Interviewer: The site mixes charged side chains, many of them glutamates, with small hydrophobic patches. How does a binder cover it without stranding those charges away from water? The target is a Pantoea tail fiber assembly protein, and the binder is a nanobody, numbered sequentially along its chain.

Target: MAFGYSAKKNAFYLLDEEAAYRASGNWPDDVRPVSDDIWQKFAGTPPEGKQRVAGKEGTPVWVDLPEHEERTIEENQAVKNALLEKADTEIRMLSVVQEVYGLSDDEKQRLGAWKKHLAEVYRLNASVREKVDWPVAPVHS

Starting binder: QLQLVESGGGLVQAGGSMRLSCAASRNIDLYSVGWHRQAPGKQRELVAKILLTLTKYADSVKGRFTISRDNTKNTVYLQMNSLKVEDTAVYYCAAFDHLTGEQYWGQGTQVTVSS

Structure prediction before any mutation:
């Protein structure tokens, strides 16, 4: 099949479908034929850390994705607080069940796991910009 | 493995409004989720992002755009009001997992603002 590329749309088109695209108003005025090698290289999944963009001559090129956004201290603190609130809620709910009905063996294990998780998260320093090694939360619905 | 599906783009007249949606395939509660845009000939830029209740906006969209989330639907929204021709771009949803450090991108949705 023969392919074209639109720099304006950053997209590939099947050239033998032009009439159908024009009938729906979806054929860009800058579509240019490209070789099969160009299509194979740039139409699929980008290489790790890359994105396809239109190059200065109107052909596709790979450029680096923006670096990952750096974490802010405020974001790390917000994540820590959310994890603490989740653990505190689970512990409070299980404590109410304990007071009213007593806990099943499964509920006793979950209470212990949530208390451990709370303590681990509490001790972490979130006043940093780098990745915090968050412990994995207990599995529960 | 997280999938992000953008919707809501299209053609709109200057001064108009449009709402973009980014639906995630699973829970995104502790993700920083946001919108980036890439206008023709320009670099991709952050438009807005949200983590929990924290929001950030590019200066060029403050007061006109609002980001919000519905955690019951694993969906983030961008309400765009008072649209200008310079808002024309492909808008990409992006999600950053604060627990693992992994970044995910959607495939983008075109927003075209005509004068």
């Amino acid at each position: 099949m023969a392919f074209g590329y639109s720099a304006k749309k950053n997209a590939f088109y099947l050239l033998d479908e032009e009439a159908a695209y024009r009938a729906s108003g979806n054929w860009p005025d800058d579509v240019r034929p490209v070789s099969d090698d160009i299509w194979q290289k740039f139409a699929g999944t980008p290489p790790e850390g890359k994105q396809r963009v239109a190059g200065k001559e109107g052909t596709p090129v790979w450029v680096d994705l923006p670096e990952h956004e750096e974490r802010t201290i405020e974001e790390n603190q917000a994540v820590k607080n959310a994890l603490l609130e989740k653990a505190d809620t689970e512990i409070r709910m299980l404590s109410v069940v304990q007071e009213v009905y007593g806990l099943s063996d499964d509920e006793k294990q979950r209470l212990g796991a949530w208390k451990k998780h709370l303590a681990e998260v509490y001790r972490l320093n979130a006043s940093v910009r780098e990745k915090v090694d968050w412990p994995v939360a207990p599995v529960h619905s | 493995q997280l999938q992000l599906v953008e919707s809501g783009g299209g053609l709109v007249q200057a001064g108009g409004s449009m709402r973009l949606s980014c639906a995630a395939s699973r829970n995104i509660d502790l993700y920083s989720v946001g919108w980036h845009r890439q206008a023709p000939g320009k670099q991709r830029e952050l438009v807005a992002k949200i983590l929990l209740t924290l929001t950030k906006y590019a200066d060029s969209v403050k007061g006109r755009f609002t980001i919000s989330r519905d955690n019951t639907k694993n969906t983030v929204y961008l309400q765009m009001n008072s649209l200008k021709v310079e808002d024309t771009a492909v808008y990409y949803c992006a999600a950053f997992d604060h627990l693992t450090g992994e970044q995910y991108w959607g495939q983008g949705t075109q927003v075209t603002v005509s004068s």

Designer: It has to suit both a polar target loop, around E67 to R71, and the adjoining helix, where acidic E74 and E75 give way to nonpolar A78, V79 and A82. Every structure and binding effect we discuss is computed, not measured.

Interviewer: Take K to R at position 49 with L to R at position 51, in CDR2. K49 forms salt bridges with target E69 and E75, while L51 rests against target E75 and V79. Is affinity expected to increase?

Designer: No, a decrease is expected, so the starting binder remains the running best. The variant has no reliable pose, which leaves the cause unclear.

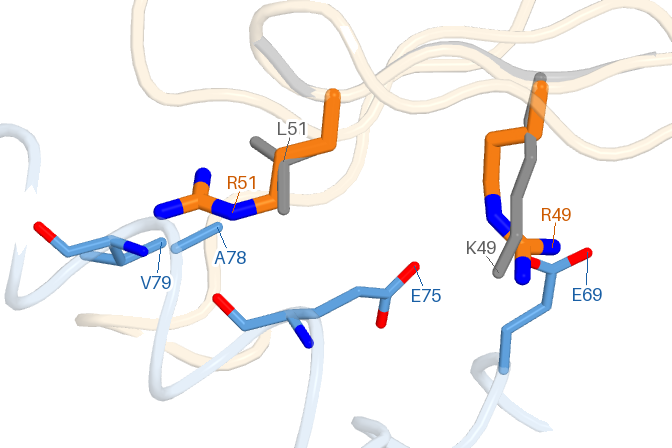
The replacements K to R at position 49 and L to R at position 51, with old side chains gray, new ones orange, and target E69, E75, A78 and V79 blue. Only one of the repeated predictions is pictured each time, with dashes for its possible hydrogen bonds; the description keeps to bonds found in a majority of the models.

Interviewer: L54, also in CDR2, lies against target E74, E75 and A78. With L to K at position 54, is binding tighter or looser?

Designer: Far looser, by prediction, and no dependable pose emerges. Lysine might seem suited to the glutamates, but leucine's nonpolar packing probably matters more here.

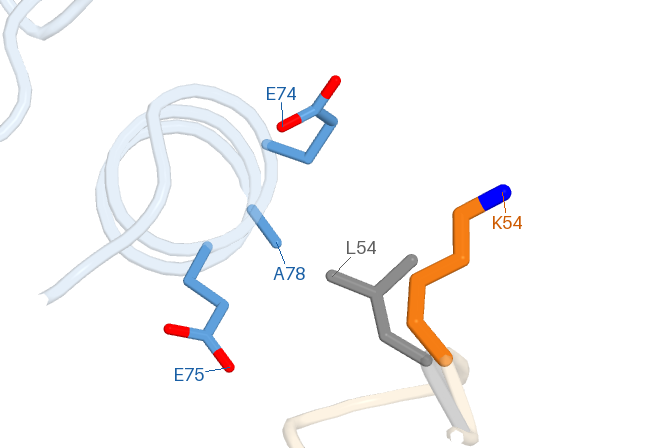
L to K at position 54, beside target E74, E75 and A78.

Interviewer: S32, in CDR1, only grazes target E75. Is binding preserved with S to R at position 32?

Designer: Preserved and improved in the prediction, making this the running best. R32 forms salt bridges with target E69 and E75 and hydrogen bonds to the backbone of E69 and E70. Binder H98 also gains contacts with target R71, E75 and N76. Arginine's reach and charge likely let it tie the loop and helix together.

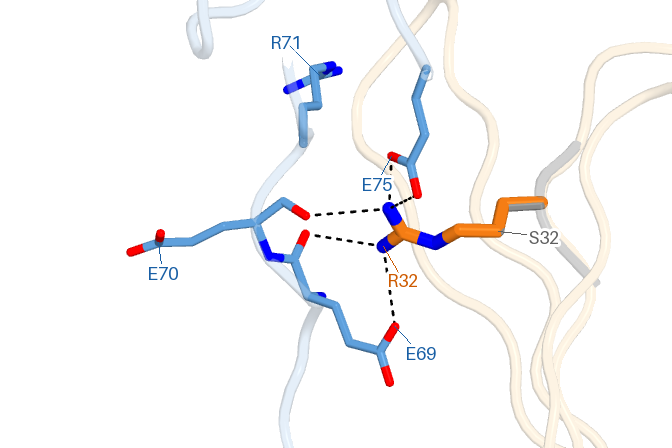
S to R at position 32, with target E69, E70, R71 and E75.

Interviewer: In CDR3, consider H to A at position 98 with G to H at position 101. H98 hydrogen-bonds to target E75 and the R71 backbone and touches N76 and V79; G101 brushes target H68 and R71. Is the binder stickier?

Designer: No, it is predicted to be less sticky. The pose moves, A98 hardly reaches target V79 and W134, and H101 meets target R71 and K131. Losing bulk at 98 may be the cost, though the two replacements aren't separated.

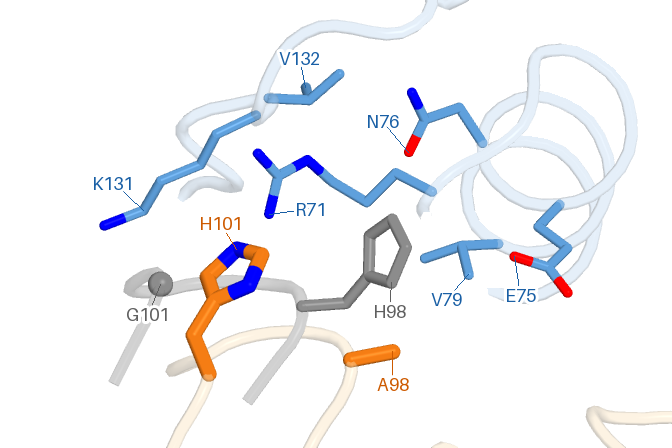
H to A at position 98 and G to H at position 101, with target R71, E75, N76, V79 and K131.

Interviewer: F96, in CDR3, sits against target H68 and R71. Does F to L at position 96 give a stronger binder or a weaker one?

Designer: A stronger one, as modelled, and L96 joins R32 in the running best. L96 keeps contact with target R71 as the binder repositions. R32 now packs against target E69, and L99 gains a backbone hydrogen bond with target K131, though H98 loses its bond to target R71 and its contact with N76. The smaller side chain may let the binder seat better.

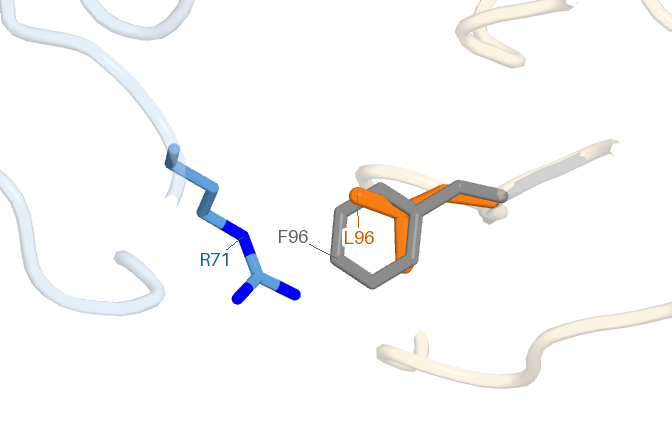
F to L at position 96, next to target R71.

Interviewer: L99, in CDR3, leans on target W134. I'm tempted to drop L to W at position 99. Would I miss a better binder?

Designer: No, drop it; predicted binding declines sharply. W99 still touches target W134, but leucine's backbone bond with K131 disappears. Farther away, target E69 loses its salt bridge with binder R32 and its hydrogen bond with binder H36. The large ring may disturb the fit across the interface.

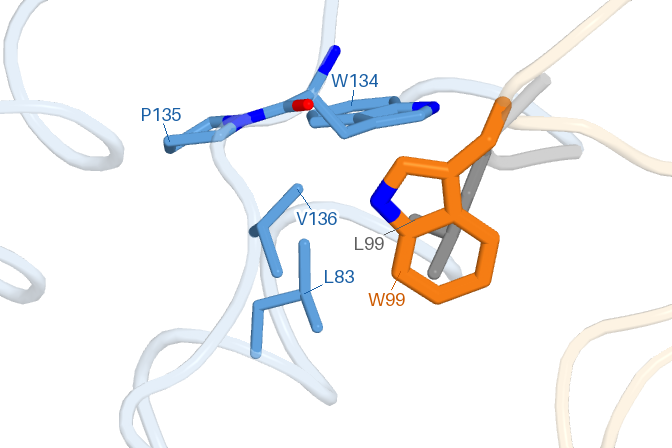
L to W at position 99, with target L83, W134, P135 and V136.

Interviewer: R32 pairs with target E69 and E75. Is the reversal, R to S at position 32, expected to raise affinity now that L96 is present?

Designer: No, a decrease is expected. Serine hydrogen-bonds to target E75, but both salt bridges go, and binder L52, H98 and L99 lose contacts too. Arginine apparently still anchors this arrangement.

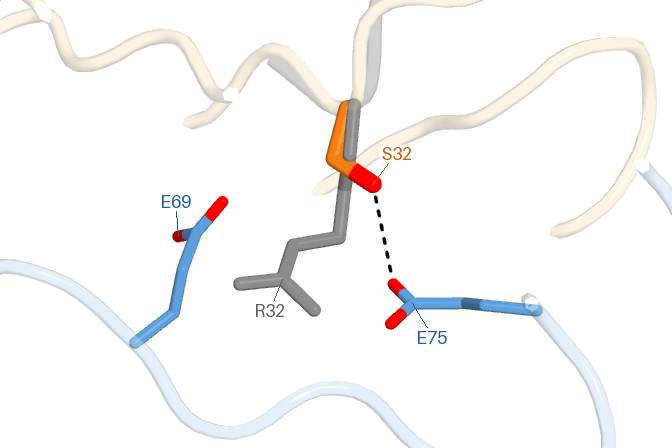
R to S at position 32, near target E69 and E75.

Interviewer: Consider H to M at position 98 with Q to Y at position 103, in CDR3. H98 touches target R71 and V79 and hydrogen-bonds to E75; Q103 skims target E67 and H68. Tighter or looser than the running best?

Designer: Tighter, by prediction, and both replacements carry forward. M98 lies against target R71 and V79 without the E75 bond, Y103 covers target E67 and H68, and L96 trades target R71 for H68. Methionine's flexible nonpolar chain and tyrosine's broad ring may both improve packing, but neither can take the credit alone.

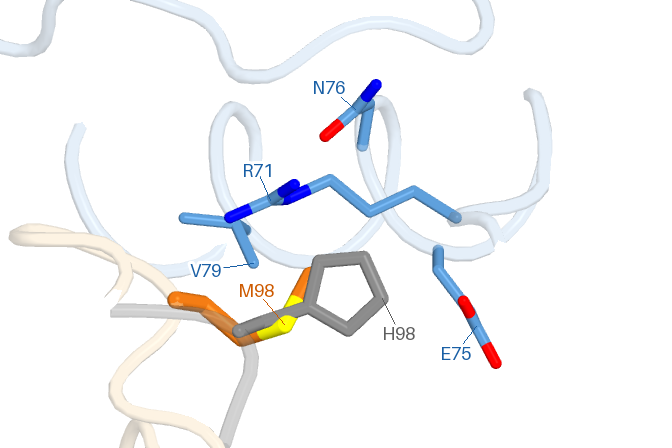
H to M at position 98, with target R71, E75, N76 and V79.

Interviewer: Now R to S at position 32 with Y to R at position 103. R32 bridges target E69 and E75, and Y103 rests on target E67 and H68. Is binding preserved?

Designer: No, computed binding is reduced. In a shifted pose, R103 forms a salt bridge with target E69, while S32 scarcely meets target E75. An arginine at 103 seemingly cannot make up for what the pair removes.

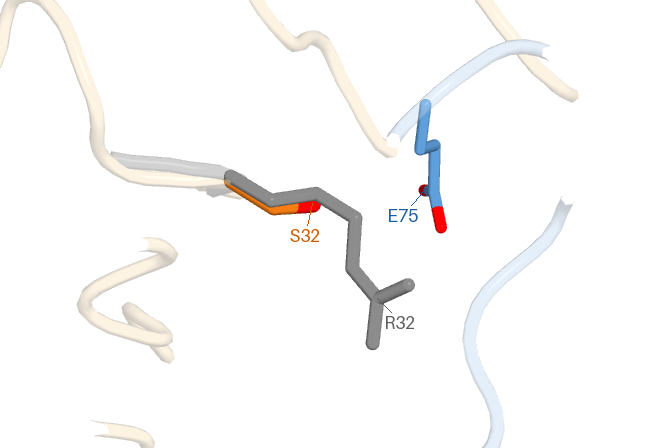
R to S at position 32, beside target E75.

Interviewer: What about R to H at position 32 with L to Y at position 54? R32 holds those same glutamates, and L54 contacts target E74, E75 and A78. Stickier?

Designer: No, far less sticky in the prediction. H32 offers just a hydrogen bond to target E75, and Y54 keeps only target A78. Histidine is shorter than arginine and mostly neutral, and tyrosine may fit the helix poorly; either could contribute.

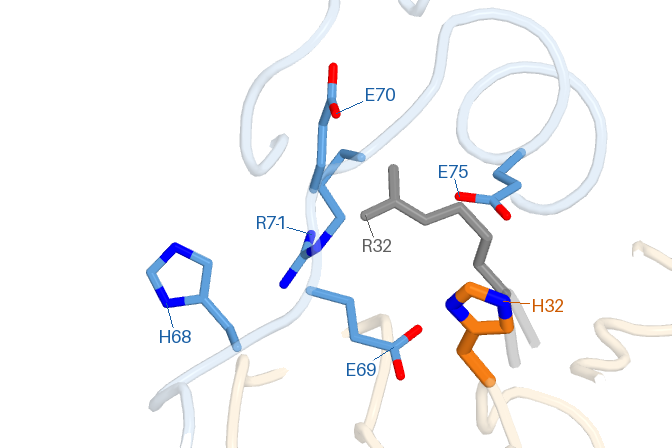
R to H at position 32, with target H68, E69, E70, R71 and E75.

Interviewer: D97, in CDR3, has only glancing contact with target R71. Is the variant with D to Y at position 97 stronger or weaker?

Designer: Neither; it is predicted to bind about equivalently, so D97 stays. Tyrosine also just brushes target R71, suggesting that this side chain contributes little to the interface.

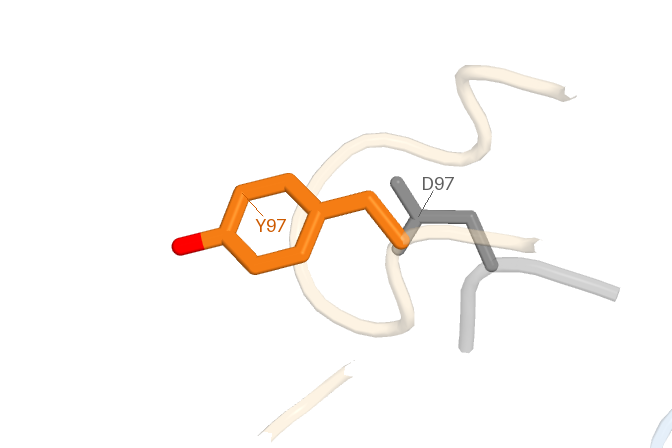
D to Y at position 97, with no target residue near enough to draw.

Interviewer: R32 engages target E69 and E75 and the loop backbone. Would skipping R to Y at position 32 mean missing a better binder?

Designer: No, modelled binding falls steeply. Y32 touches and hydrogen-bonds to target E75 but leaves the loop unengaged. The pose changes, and binder K49 loses its salt bridge with target E75. Size and a hydrogen bond seem a poor substitute for positive charge.

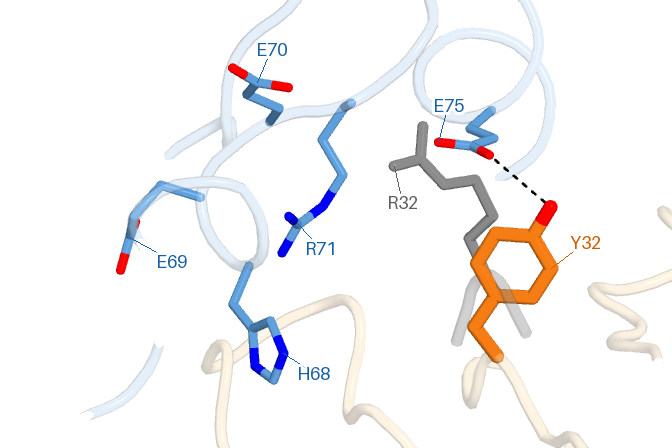
R to Y at position 32, with target H68, E69, E70, R71 and E75.

Interviewer: L96 rests against target H68. Is L to V at position 96 expected to increase affinity?

Designer: No, a decrease is expected. Valine makes no consistent target contact, and R32 loses its hold on target E69 and the E70 backbone, although binder K49 picks up E69. Since leucine also outperforms phenylalanine, this position probably needs intermediate size.

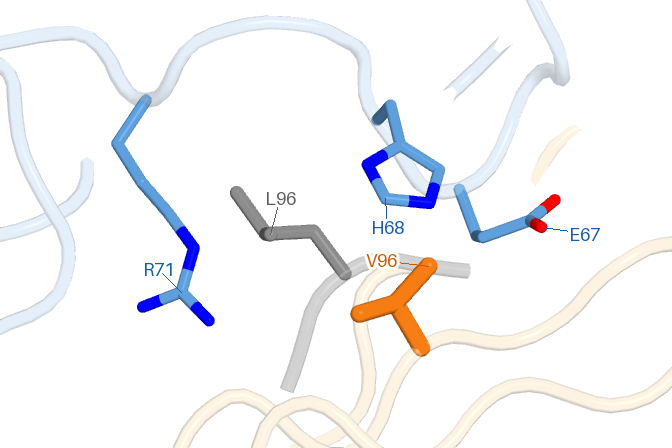
L to V at position 96, near target E67, H68 and R71.

Interviewer: With R to P at position 32, replacing the arginine that spans target E69, E70 and E75, is binding tighter or looser?

Designer: Much looser, as computed, with no trustworthy pose to inspect. Proline lacks the charge and a backbone hydrogen bond donor, so it might also distort the binder locally.

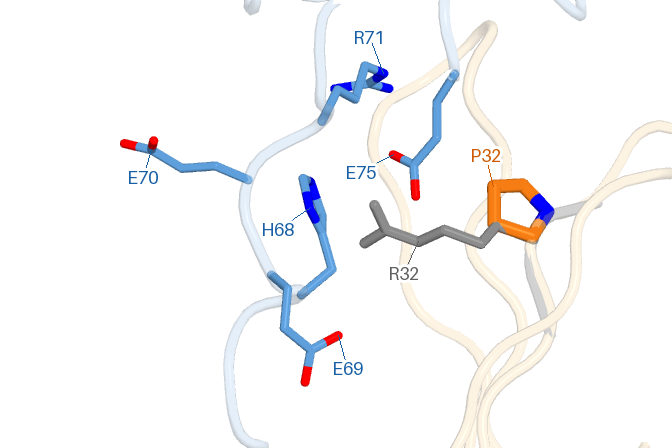
R to P at position 32, with target H68, E69, E70, R71 and E75.

Interviewer: L99 contacts target W134. Is binding preserved with L to I at position 99?

Designer: Yes, essentially preserved in the prediction, and L99 stays. Isoleucine touches target L83 and W134 and makes a backbone hydrogen bond with K131. A similarly sized aliphatic side chain apparently fits where tryptophan does not.

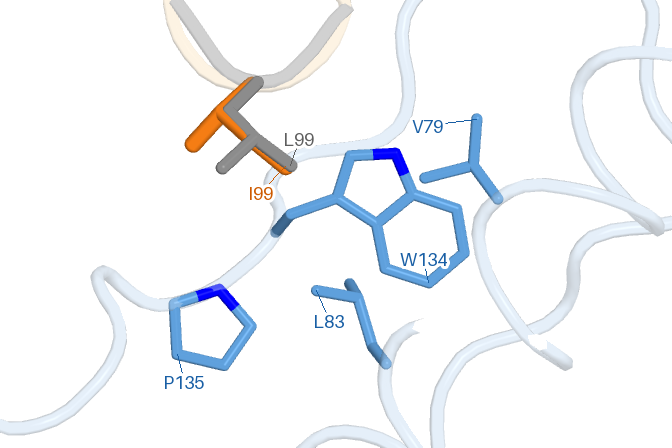
L to I at position 99, with target V79, L83, W134 and P135.

Interviewer: G101 lightly touches target R71 and K131. Does G to D at position 101 make the binder stickier?

Designer: No, it is modelled as about equally sticky, so G101 remains. D101 forms a salt bridge with target R71, hydrogen-bonds to H68 and touches K131. These contacts don't explain the flat result; perhaps the cost of shedding water cancels them.

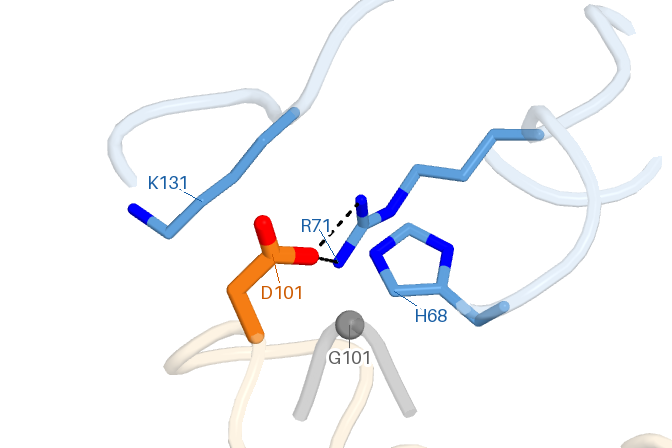
G to D at position 101, with target H68, R71 and K131.

Interviewer: L52, in CDR2, covers target A78 and A82. Does L to F at position 52 make a stronger binder or a weaker one?

Designer: Neither; predicted binding is about the same, and L52 is kept. F52 adds target V79, while binder L54 loses target A78, possibly an even trade.

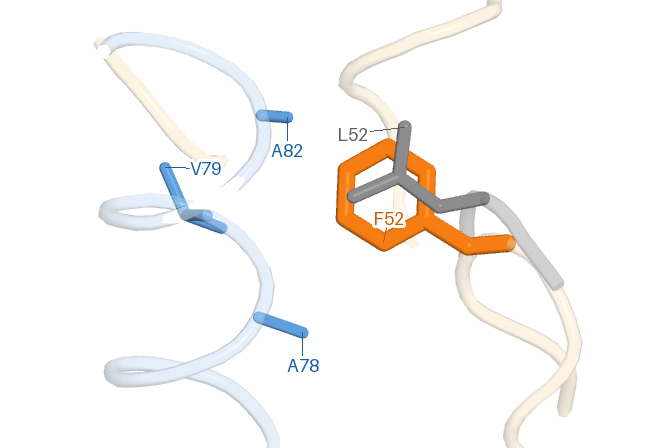
L to F at position 52, with target A78, V79 and A82.

Interviewer: Which design is best overall?

Designer: The one carrying S to R at position 32, F to L at position 96, H to M at position 98 and Q to Y at position 103. It is predicted to bind far better than the starting binder, with a confidently modelled interface.

Its sequence: QLQLVESGGGLVQAGGSMRLSCAASRNIDLYRVGWHRQAPGKQRELVAKILLTLTKYADSVKGRFTISRDNTKNTVYLQMNSLKVEDTAVYYCAALDMLTGEYYWGQGTQVTVSS

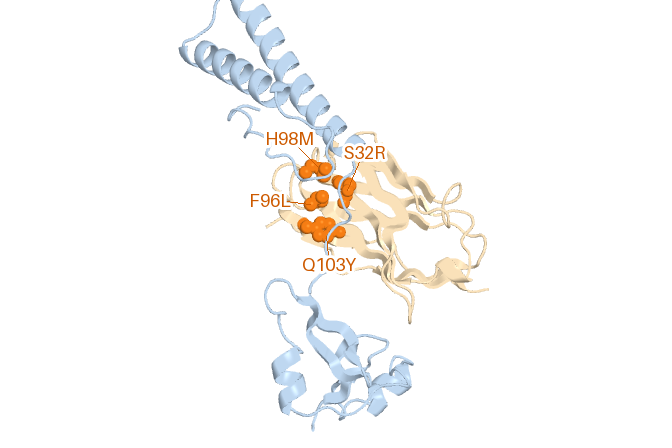
The whole final complex, with the target pale blue, the binder pale orange and side chains that differ from the start as orange spheres.

Interviewer: So what does this target want from a binder?

Designer: The predictions most clearly favor arginine at binder position 32, reaching target E69, E75 and the loop backbone, with binder H36 and K49 as further partners for those glutamates. Around that polar center they favor nonpolar packing: leucines at 51 and 54 and leucine or phenylalanine at 52 along the target helix, leucine at 96, and leucine or isoleucine at 99 against target W134. M98 and Y103 are favored as a pair, while framework R44, L46 and W105 line the target loop.

They disfavor serine, tyrosine or proline at 32, lysine at 54, valine at 96, tryptophan at 99, and arginines at 49 and 51 together. Opposite charges nearby are not enough: an added charge seems to help only where its placement suits the rest of the interface.